# Substitutions in a minibinder against a LacI family regulator

The target was a LacI family DNA-binding transcriptional regulator from Actinomycetes, possibly a single domain of the full protein.

Target sequence: MTDSRMVDGVVLLNVAEDDERLPILRAAPQPGALVGLPADCTGVDVFDLDFEEAGRLMVDHLHRLGHRELVLVSQPEHVVERGGAYVWRLQNAALEAARARGVTLHAAFGSSHQPDVGRDLNALLDAHPGATGLVVNNEAAAAALPTVLHERGLSAPEDLSVVGRYSDEFARTFSLPFSSVESAPDRLGRMAVRQLVRRIEGEVGPDEPHVVRFVSPELVDRGSTGAPPRVPGP

The starting minibinder, 71 residues long: GYTVSKGGVTVTIPDVNVGPETMILMKQLARELLEESSKLVPDDEELTVTLDVDAPLNVIYVYLDDRPRRN

The two are predicted to dock like this:
């Protein structure tokens, strides 16, 4: 923590389940807001996407379309080790949803290093040739995937359905974006900043109850999901 | 960096190396801070708000007012 006289407020990102920053934040004179959900929300304002619901929504969407074998490309393992608890919430909820519906879901950590991302995606697709859908919770993988599909001669959704999780603003950077669960940085930012400023300015005192608020995920259809490919006939 | 202004209020994100979704969230935080801070400042006064990012720690420090606060 820096000198408290120079900081009016703090926002924590990438919050871990047992986040080591929380005792420091709770003891600090300046107010803070978390964009991320810890195990213990006592004494902190928390704002997050409902990552469990996001994981369920992605699998349920593909299951409803007829898919029975999926691959989840998750964040790099070191992101989880450093405090990316949202990764496990999404992944575990997706695995549970798949299990409940008789869907096989192969979860794997992805890469964030550019030369390795494409190589790892190809290896994952090679390992699971029966998978008809990808659930992508990895920005670098989402960005590399159009090239990987093109190199393999595949089209989404005809050969492989793809559903990502990212903001509409990120989607607009692609010429051909995938269907995705919206990350909602606008709603998260608005909630967190409004509460933080109210605490900084004294409109909400330090003894006033802290809030925990979730954004419900919404799937935005951009045409990258459809029925699984038929097994070719005789 | 990223800078947005409204009236006498300016909100700045310094140059940082973060992922695209994190940068999008930070820009949205800056835009919301601009909106909220503009409510605190009379039309004929100026305020600079800075977001300072410690990317290894995933912490955003908010500097809403450069001047010492009055009690």
């Amino acid at each position: 923590m820096t000198d408290s006289r120079m900081v009016d407020g703090v926002v924590l990102l990438n919050v871990a389940e047992d986040d080591e920053r929380l005792p420091i934040l709770r003891a600090a004179p300046q107010p803070g807001a978390l964009v991320g959900l810890p195990a213990d929300c006592t004494g902190v304002d928390v704002f997050d996407l409902d990552f469990e619901e996001a994981g369920r929504l992605m699998v349920d969407h593909l299951h409803r379309l007829g898919h029975r074998e999926l691959v989840l490309v998750s964040q790099p393992e070191h992101v989880v080790e450093r405090g990316g608890a949202y990764v496990w919430r999404l992944q575990n909820a997706a695995l549970e949803a798949a299990r409940a519906r008789g869907v096989t879901l192969h979860a794997a950590f992805g890469s964030s290093h550019q030369p390795d991302v494409g190589r790892d995606l190809n290896a994952l697709l090679d390992a699971h040739p029966g998978a008809t859908g990808l659930v992508v919770n990895n920005e670098a993988a989402a960005a590399a995937l159009p090239t990987v599909l093109h190199e393999r001669g595949l089209s989404a959704p005809e050969d492989l359905s793809v559903v990502g999780r990212y903001s509409d603003e990120f989607a607009r950077t692609f010429s051909l974006p995938f269907s995705s669960v919206e990350s909602a940085p606008d709603r998260l930012g608005r909630m967190a900043v409004r509460q933080l400023v109210r605490r900084i300015e004294g409109e909400v005192g330090p003894d006033e109850p802290h809030v925990v608020r979730f954004v419900s995920p919404e799937l935005v259809d951009r045409g990258s999901t459809g029925a699984p490919p038929r097994v070719p006939g005789p | 960096g990223y800078t947005v202004s409204k009236g006498g209020v300016t909100v700045t994100i310094p140059d940082v190396n973060v992922g695209p979704e994190t940068m999008i969230l930070m820009k949205q935080l800056a835009r919301e801070l601009l909106e909220e801070s503009s409510k605190l400042v009379p039309d004929d006064e100026e305020l600079t708000v800075t977001l300072d990012v410690d990317a290894p720690l995933n912490v955003i420090y908010v500097y809403l007012d450069d001047r010492p606060r009055r009690n």

The site combined a target strand, D8 to L12, with a helical face running from P185 to E201 and a neighbouring patch around S167, E169 and F170. The binder's fourth strand paired with the target strand through backbone hydrogen bonds, while its first helix lay across the helical face and the patch.

All structures and binding outcomes here were computed predictions, and none was measured in an experiment. Each round made substitutions in the incumbent, the best binder so far, and compared the variant with it.

## Round 1: L25I

Predicted binding by the L25I variant trailed far behind that of the starting design. In the binder's helix, L25 had rested against target L13 and P185. With isoleucine, the binder could not be placed reliably, so its new contacts were unknown. Isoleucine branches closer to the backbone than leucine and may have fitted this spot poorly. The starting design remained the incumbent.

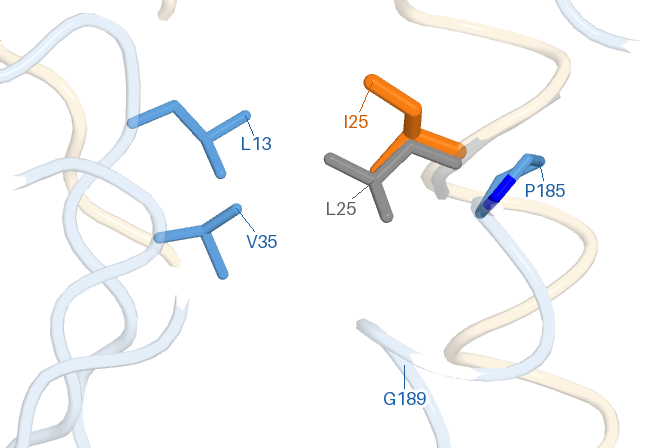
L25I laid onto the earlier design's pose, with the old side chain gray, the new one orange, and target L13, V35, P185 and G189 blue. Here and below, any dashes link polar atoms that lie close in one sampled model; the description keeps to bonds found in a majority of the models.

## Round 2: E21L+Y61F

As I read the prediction, E21L+Y61F was a large loss for binding, and it was dropped. Helix residue E21 had hydrogen-bonded to target S167 and touched E139, Y166 and F170, whereas leucine reached only F170. Binder P20 and I24 lost packing too, suggesting that this end of the helix had shifted. On the strand, F61 kept target V7 and added V10. The contacts pointed toward E21L, but this round could not separate the two.

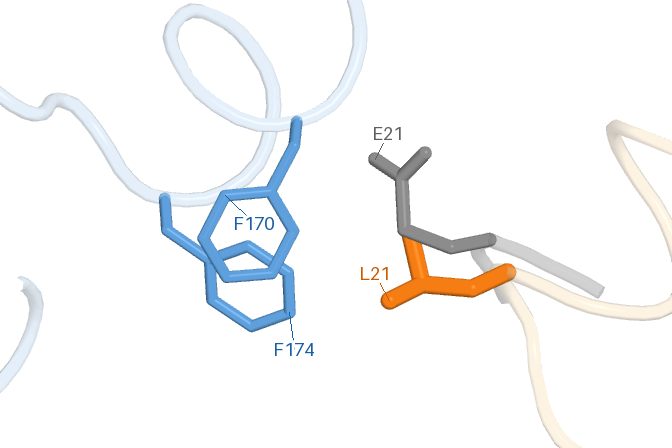
E21L near target F170 and F174, with the old binder laid onto the new pose.

## Round 3: L29M+D66R

L29M+D66R was predicted to leave the binder holding the target more tightly. In the helix, M29 kept leucine's contacts with target G189 and V193 and also reached V11. On the strand, D66 had lacked a steady partner, while R66 formed a salt bridge with target E201. Either the longer nonpolar side chain or the complementary charge could have helped, and both passed into the new incumbent.

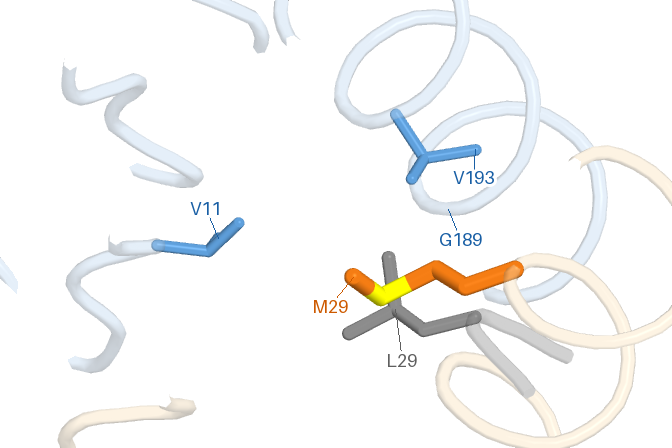
L29M with target V11, G189 and V193.

## Round 4: E32W

Modelling placed E32W far below the incumbent, which was kept. Helix residue E32 had lain against target R190, V193 and R194, forming a salt bridge with R194. Tryptophan touched the same residues but lost the bridge. A bulky neutral ring was probably a poor replacement for an acid beside two arginines.

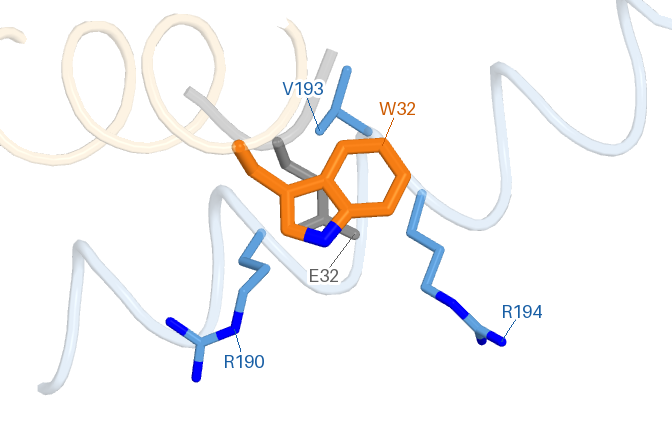
E32W with target R190, V193 and R194.

## Round 5: E21Q+E32Y

E21Q+E32Y amounted to a large predicted setback and was discarded. Q21 gave up glutamate's hydrogen bonds to target S167 and S183 and its contact with F170, only grazing T173. Binder P20 and I24 again lost packing. Y32 stayed against target R190 and R194 without a salt bridge, echoing round 4, although either substitution could have contributed.

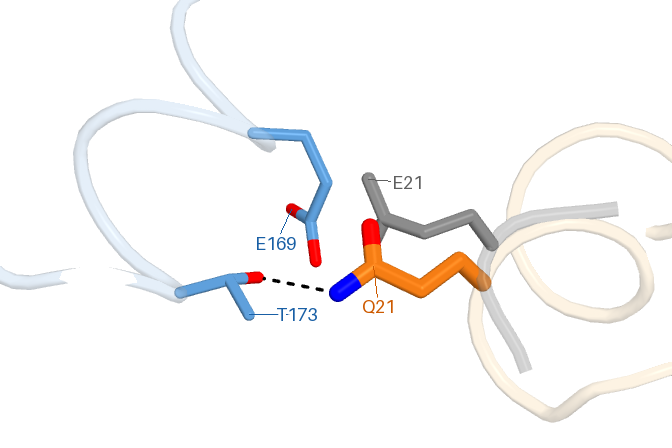
E21Q near target E169 and T173, with the old binder laid onto the new pose.

## Round 6: Q28H

The Q28H variant showed improved predicted binding and became the incumbent. Helix residue Q28 had touched target D186 and R190. Histidine kept D186, left R190 and formed a hydrogen bond with target E169. Nearby, binder I24 regained target F170, and binder L25 reached target L188. The histidine ring can donate a hydrogen bond while offering a flat packing surface, which plausibly suited this acidic spot.

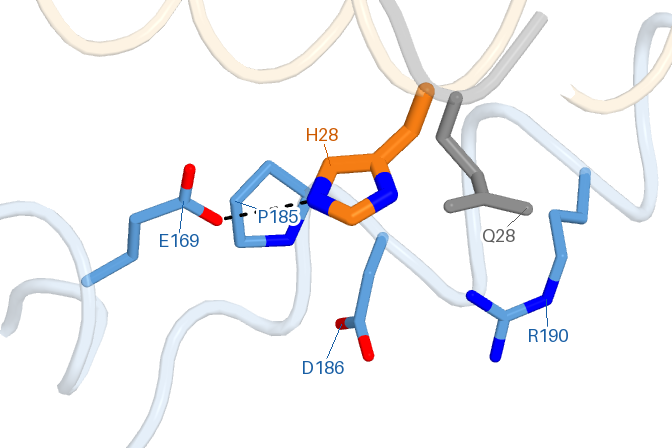
Q28H with target E169, P185, D186 and R190.

## Round 7: S37Y+N58D

Computed binding by the S37Y+N58D variant surpassed that of the incumbent, and both substitutions were carried forward. Helix residue S37 had made no lasting contact, but the larger tyrosine lay against target V197 and E201 and hydrogen-bonded to the latter. On the strand, D58 kept asparagine's backbone bonds to target L13 and R21, adding a hydrogen bond to N14 and a salt bridge with R82. This round alone could not assign the credit.

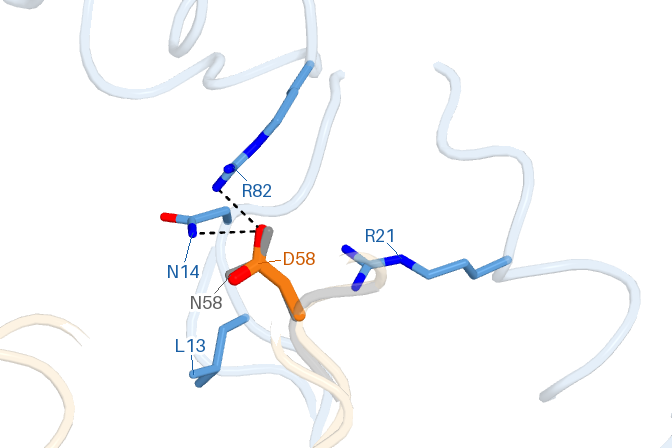
N58D with target L13, N14, R21 and R82.

## Round 8: D58V+L64H

I read D58V+L64H as a loss for predicted binding, and the incumbent stood. Both strand positions kept their backbone hydrogen bonds. Nonpolar V58, however, lost contact with target N14 and the bridge to R82, while H64 added a hydrogen bond to target D8. Valine may have been ill suited to its polar neighbours, but a cost from histidine could not be excluded.

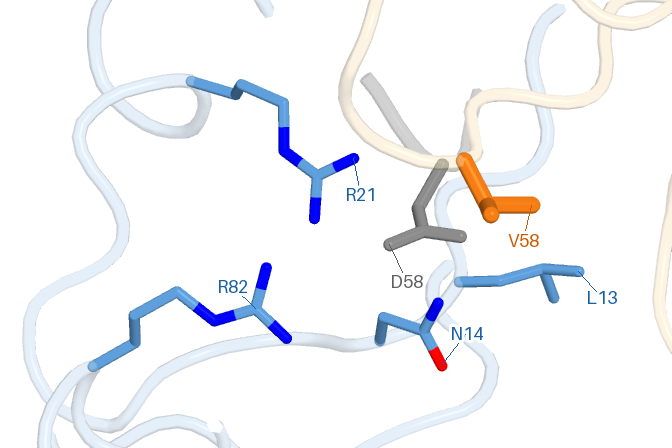
D58V with target L13, N14, R21 and R82.

## Round 9: L25P+L64R

L25P+L64R was expected to leave the binder less tightly bound, so neither was kept. P25 still touched target P185 but lost L13 and L188. Proline also lacks the backbone NH that a helix uses for hydrogen bonding. R64 gained salt bridges with target D8 and E201 and contact with I200. Damage to the helix may have outweighed those additions, though R64 was never tested alone.

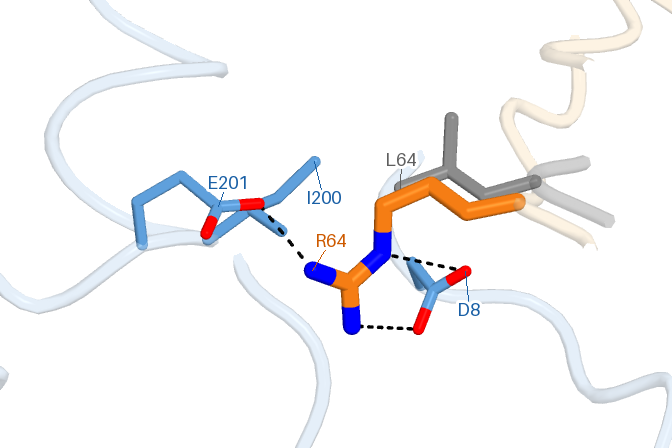
L64R with target D8, I200 and E201.

## Round 10: I60V

The computation put I60V about level with the incumbent, which stayed in place. Like isoleucine, valine paired its backbone with target V11 and leaned on L13. Both branched residues suit a strand, and isoleucine's extra carbon apparently added little.

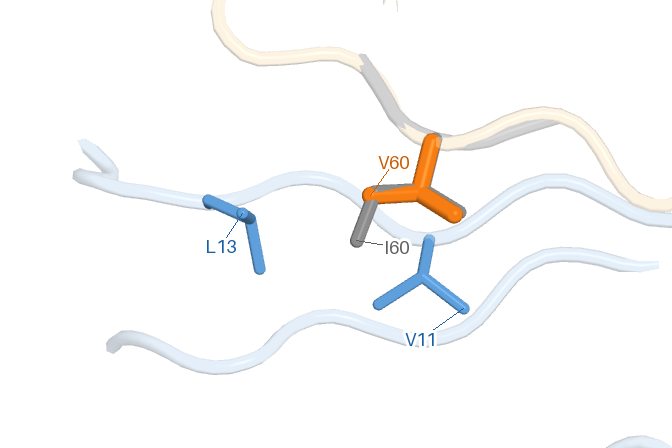
I60V with target V11 and L13.

## Round 11: M29L

M29L came out as a neutral change in the prediction, and M29 was retained. Leucine lost target V11 but kept G189 and V193, while binder E32 moved its salt bridge from target R194 to R190. Methionine's reach therefore seemed dispensable. This hinted that D66R had mattered in round 3, although the rest of the binder had changed since then.

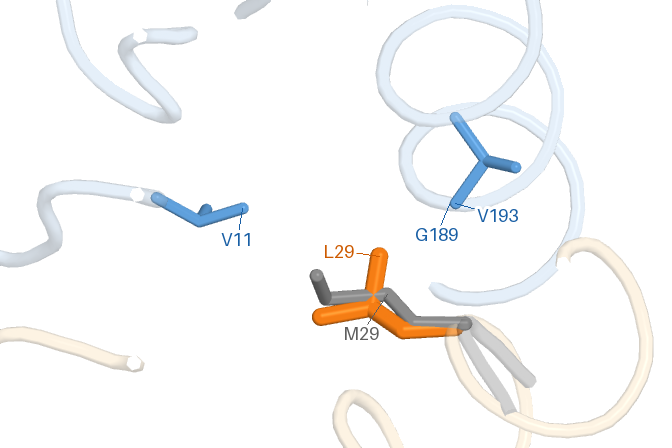
M29L with target V11, G189 and V193.

## Round 12: D58N

The D58N variant showed essentially unchanged predicted binding and was not adopted. Asparagine lost the salt bridge with target R82 and the hydrogen bond to N14, yet kept the backbone bonds and the packing against L13 and N14. Since undoing N58D cost so little, S37Y was the likely source of the gain in round 7.

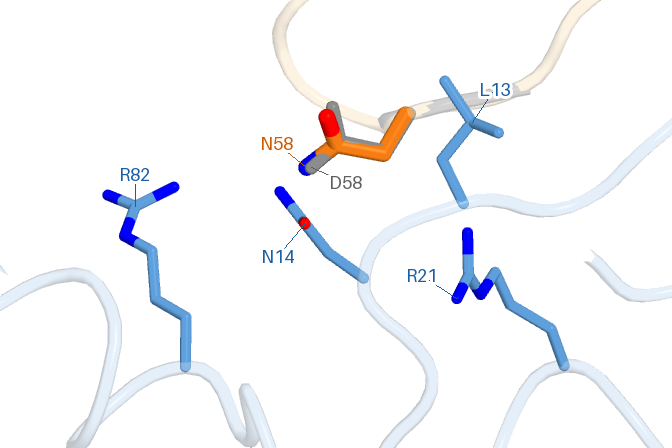
D58N with target L13, N14, R21 and R82.

## Round 13: E32D+Y61F

Modelled binding by the E32D+Y61F variant resembled that of the incumbent, which was kept. The shorter D32 formed its salt bridge with target R190 in place of R194. Set beside the aromatic variants, this suggested that an acid paired with either arginine would serve. F61 again added target V10 to its contact with V7, and its apparent harmlessness made E21L the likelier cause of the loss in round 2.

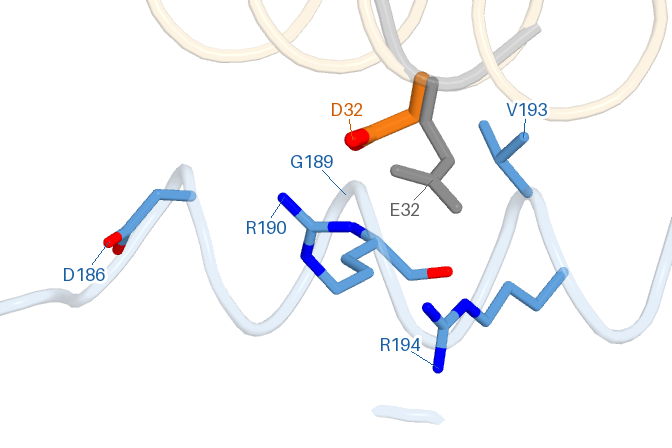
E32D with target D186, G189, R190, V193 and R194.

## Round 14: M26I+I60V

To my eye, M26I+I60V was a non-event for predicted binding, and neither was carried forward. Helix residue M26 had had no regular partner, whereas I26 touched target L13. V60 preserved the strand contacts with target V11 and L13. As I60V alone had been neutral, the added contact seemed to be worth little.

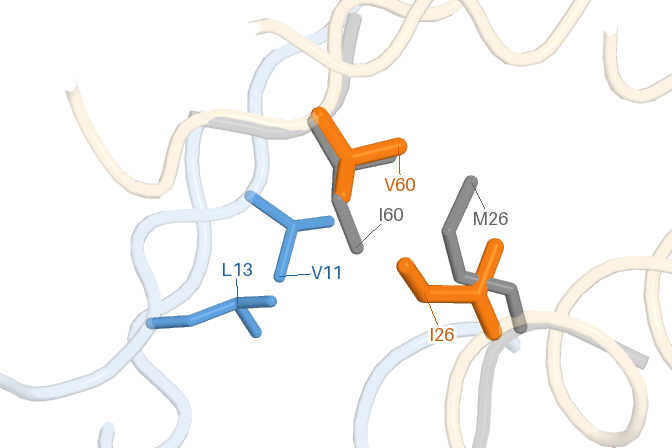
I60V and M26I with target V11 and L13.

## Round 15: L57R+D58N

L57R+D58N was predicted to leave the binder about as tightly bound as before, so the incumbent remained. Loop position 57 bonded to target R21 through its backbone, which probably explained why leucine and arginine served alike. N58 lost the bridge to target R82 but this time kept the hydrogen bond to N14.

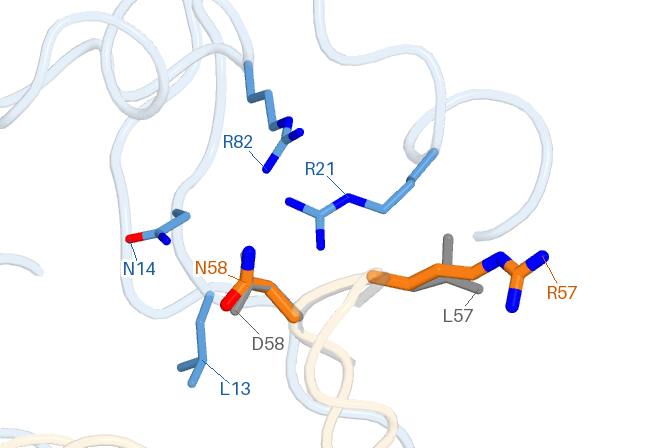
D58N and L57R with target L13, N14, R21 and R82.

## Round 16: L33F+Y37M

Modelling placed L33F+Y37M roughly level with the incumbent, and the pair was set aside. In the helix, F33 kept target V193 and added V197. M37 lost tyrosine's hydrogen bond to target E201 but still covered V197 and E201. Packing may thus have mattered more than that bond, unless F33 made up for a loss.

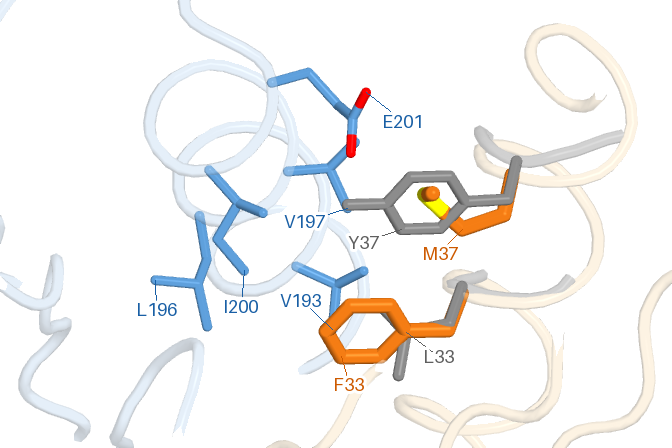
Y37M and L33F with target V193, L196, V197, I200 and E201.

## Round 17: E21T+D58N

The predicted verdict on E21T+D58N was a neutral change, leaving the incumbent as it was. T21 gave up the contacts with target S167, S183 and F170, but hydrogen-bonded to target E139, where glutamate had faced a like charge. N58 behaved as in round 12. The serine bonds thus appeared replaceable, perhaps because relief of the repulsion and the new bond offset their loss.

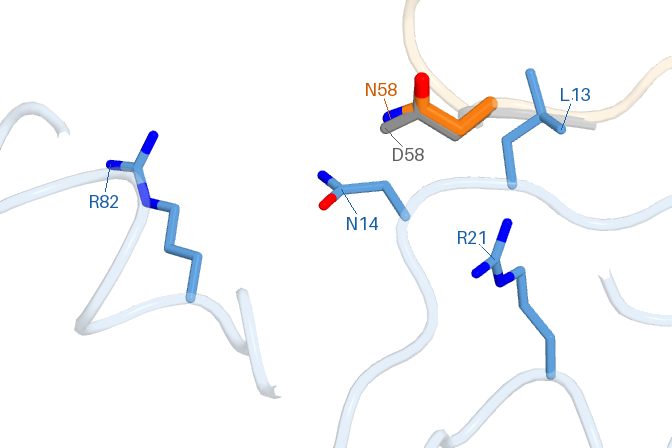
D58N beside target L13, N14, R21 and R82.

## The best design and what the predictions favored

The best design was the incumbent from round 7, carrying Q28H+L29M+S37Y+N58D+D66R. Its predicted binding was far better than that of the start, and its interface was modelled with confidence.

Final sequence: GYTVSKGGVTVTIPDVNVGPETMILMKHMARELLEEYSKLVPDDEELTVTLDVDAPLDVIYVYLDRRPRRN

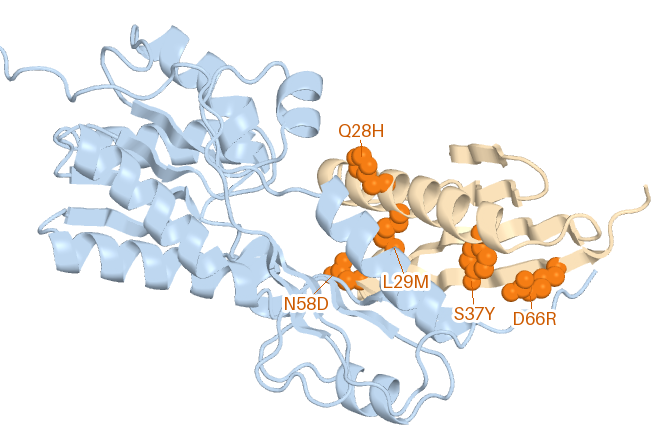
The whole final complex, with the target pale blue, the binder pale orange and the side chains that differ from the start as orange spheres.

The predictions favored a binder that paired strand positions 58 to 64 with the target's backbone and laid a closely fitted helix alongside. On that helix, the clearest preferences were leucine at 25 against target L13, P185 and L188, histidine at 28 beside target E169, and an acid at 32 near target R190 and R194. They also favored a large side chain at 37 over target V197 and E201 and, less certainly, arginine at 66 facing E201.

Elsewhere in the binder, the predictions accepted glutamate or threonine at 21, methionine or leucine at 29, aspartate or asparagine at 58, and isoleucine or valine at 60. They ran strongly against isoleucine at 25 and tryptophan at 32. Leucine or glutamine at 21, proline at 25, tyrosine at 32, valine at 58, and histidine or arginine at 64 appeared only in losing pairs, so the case for avoiding each was less direct.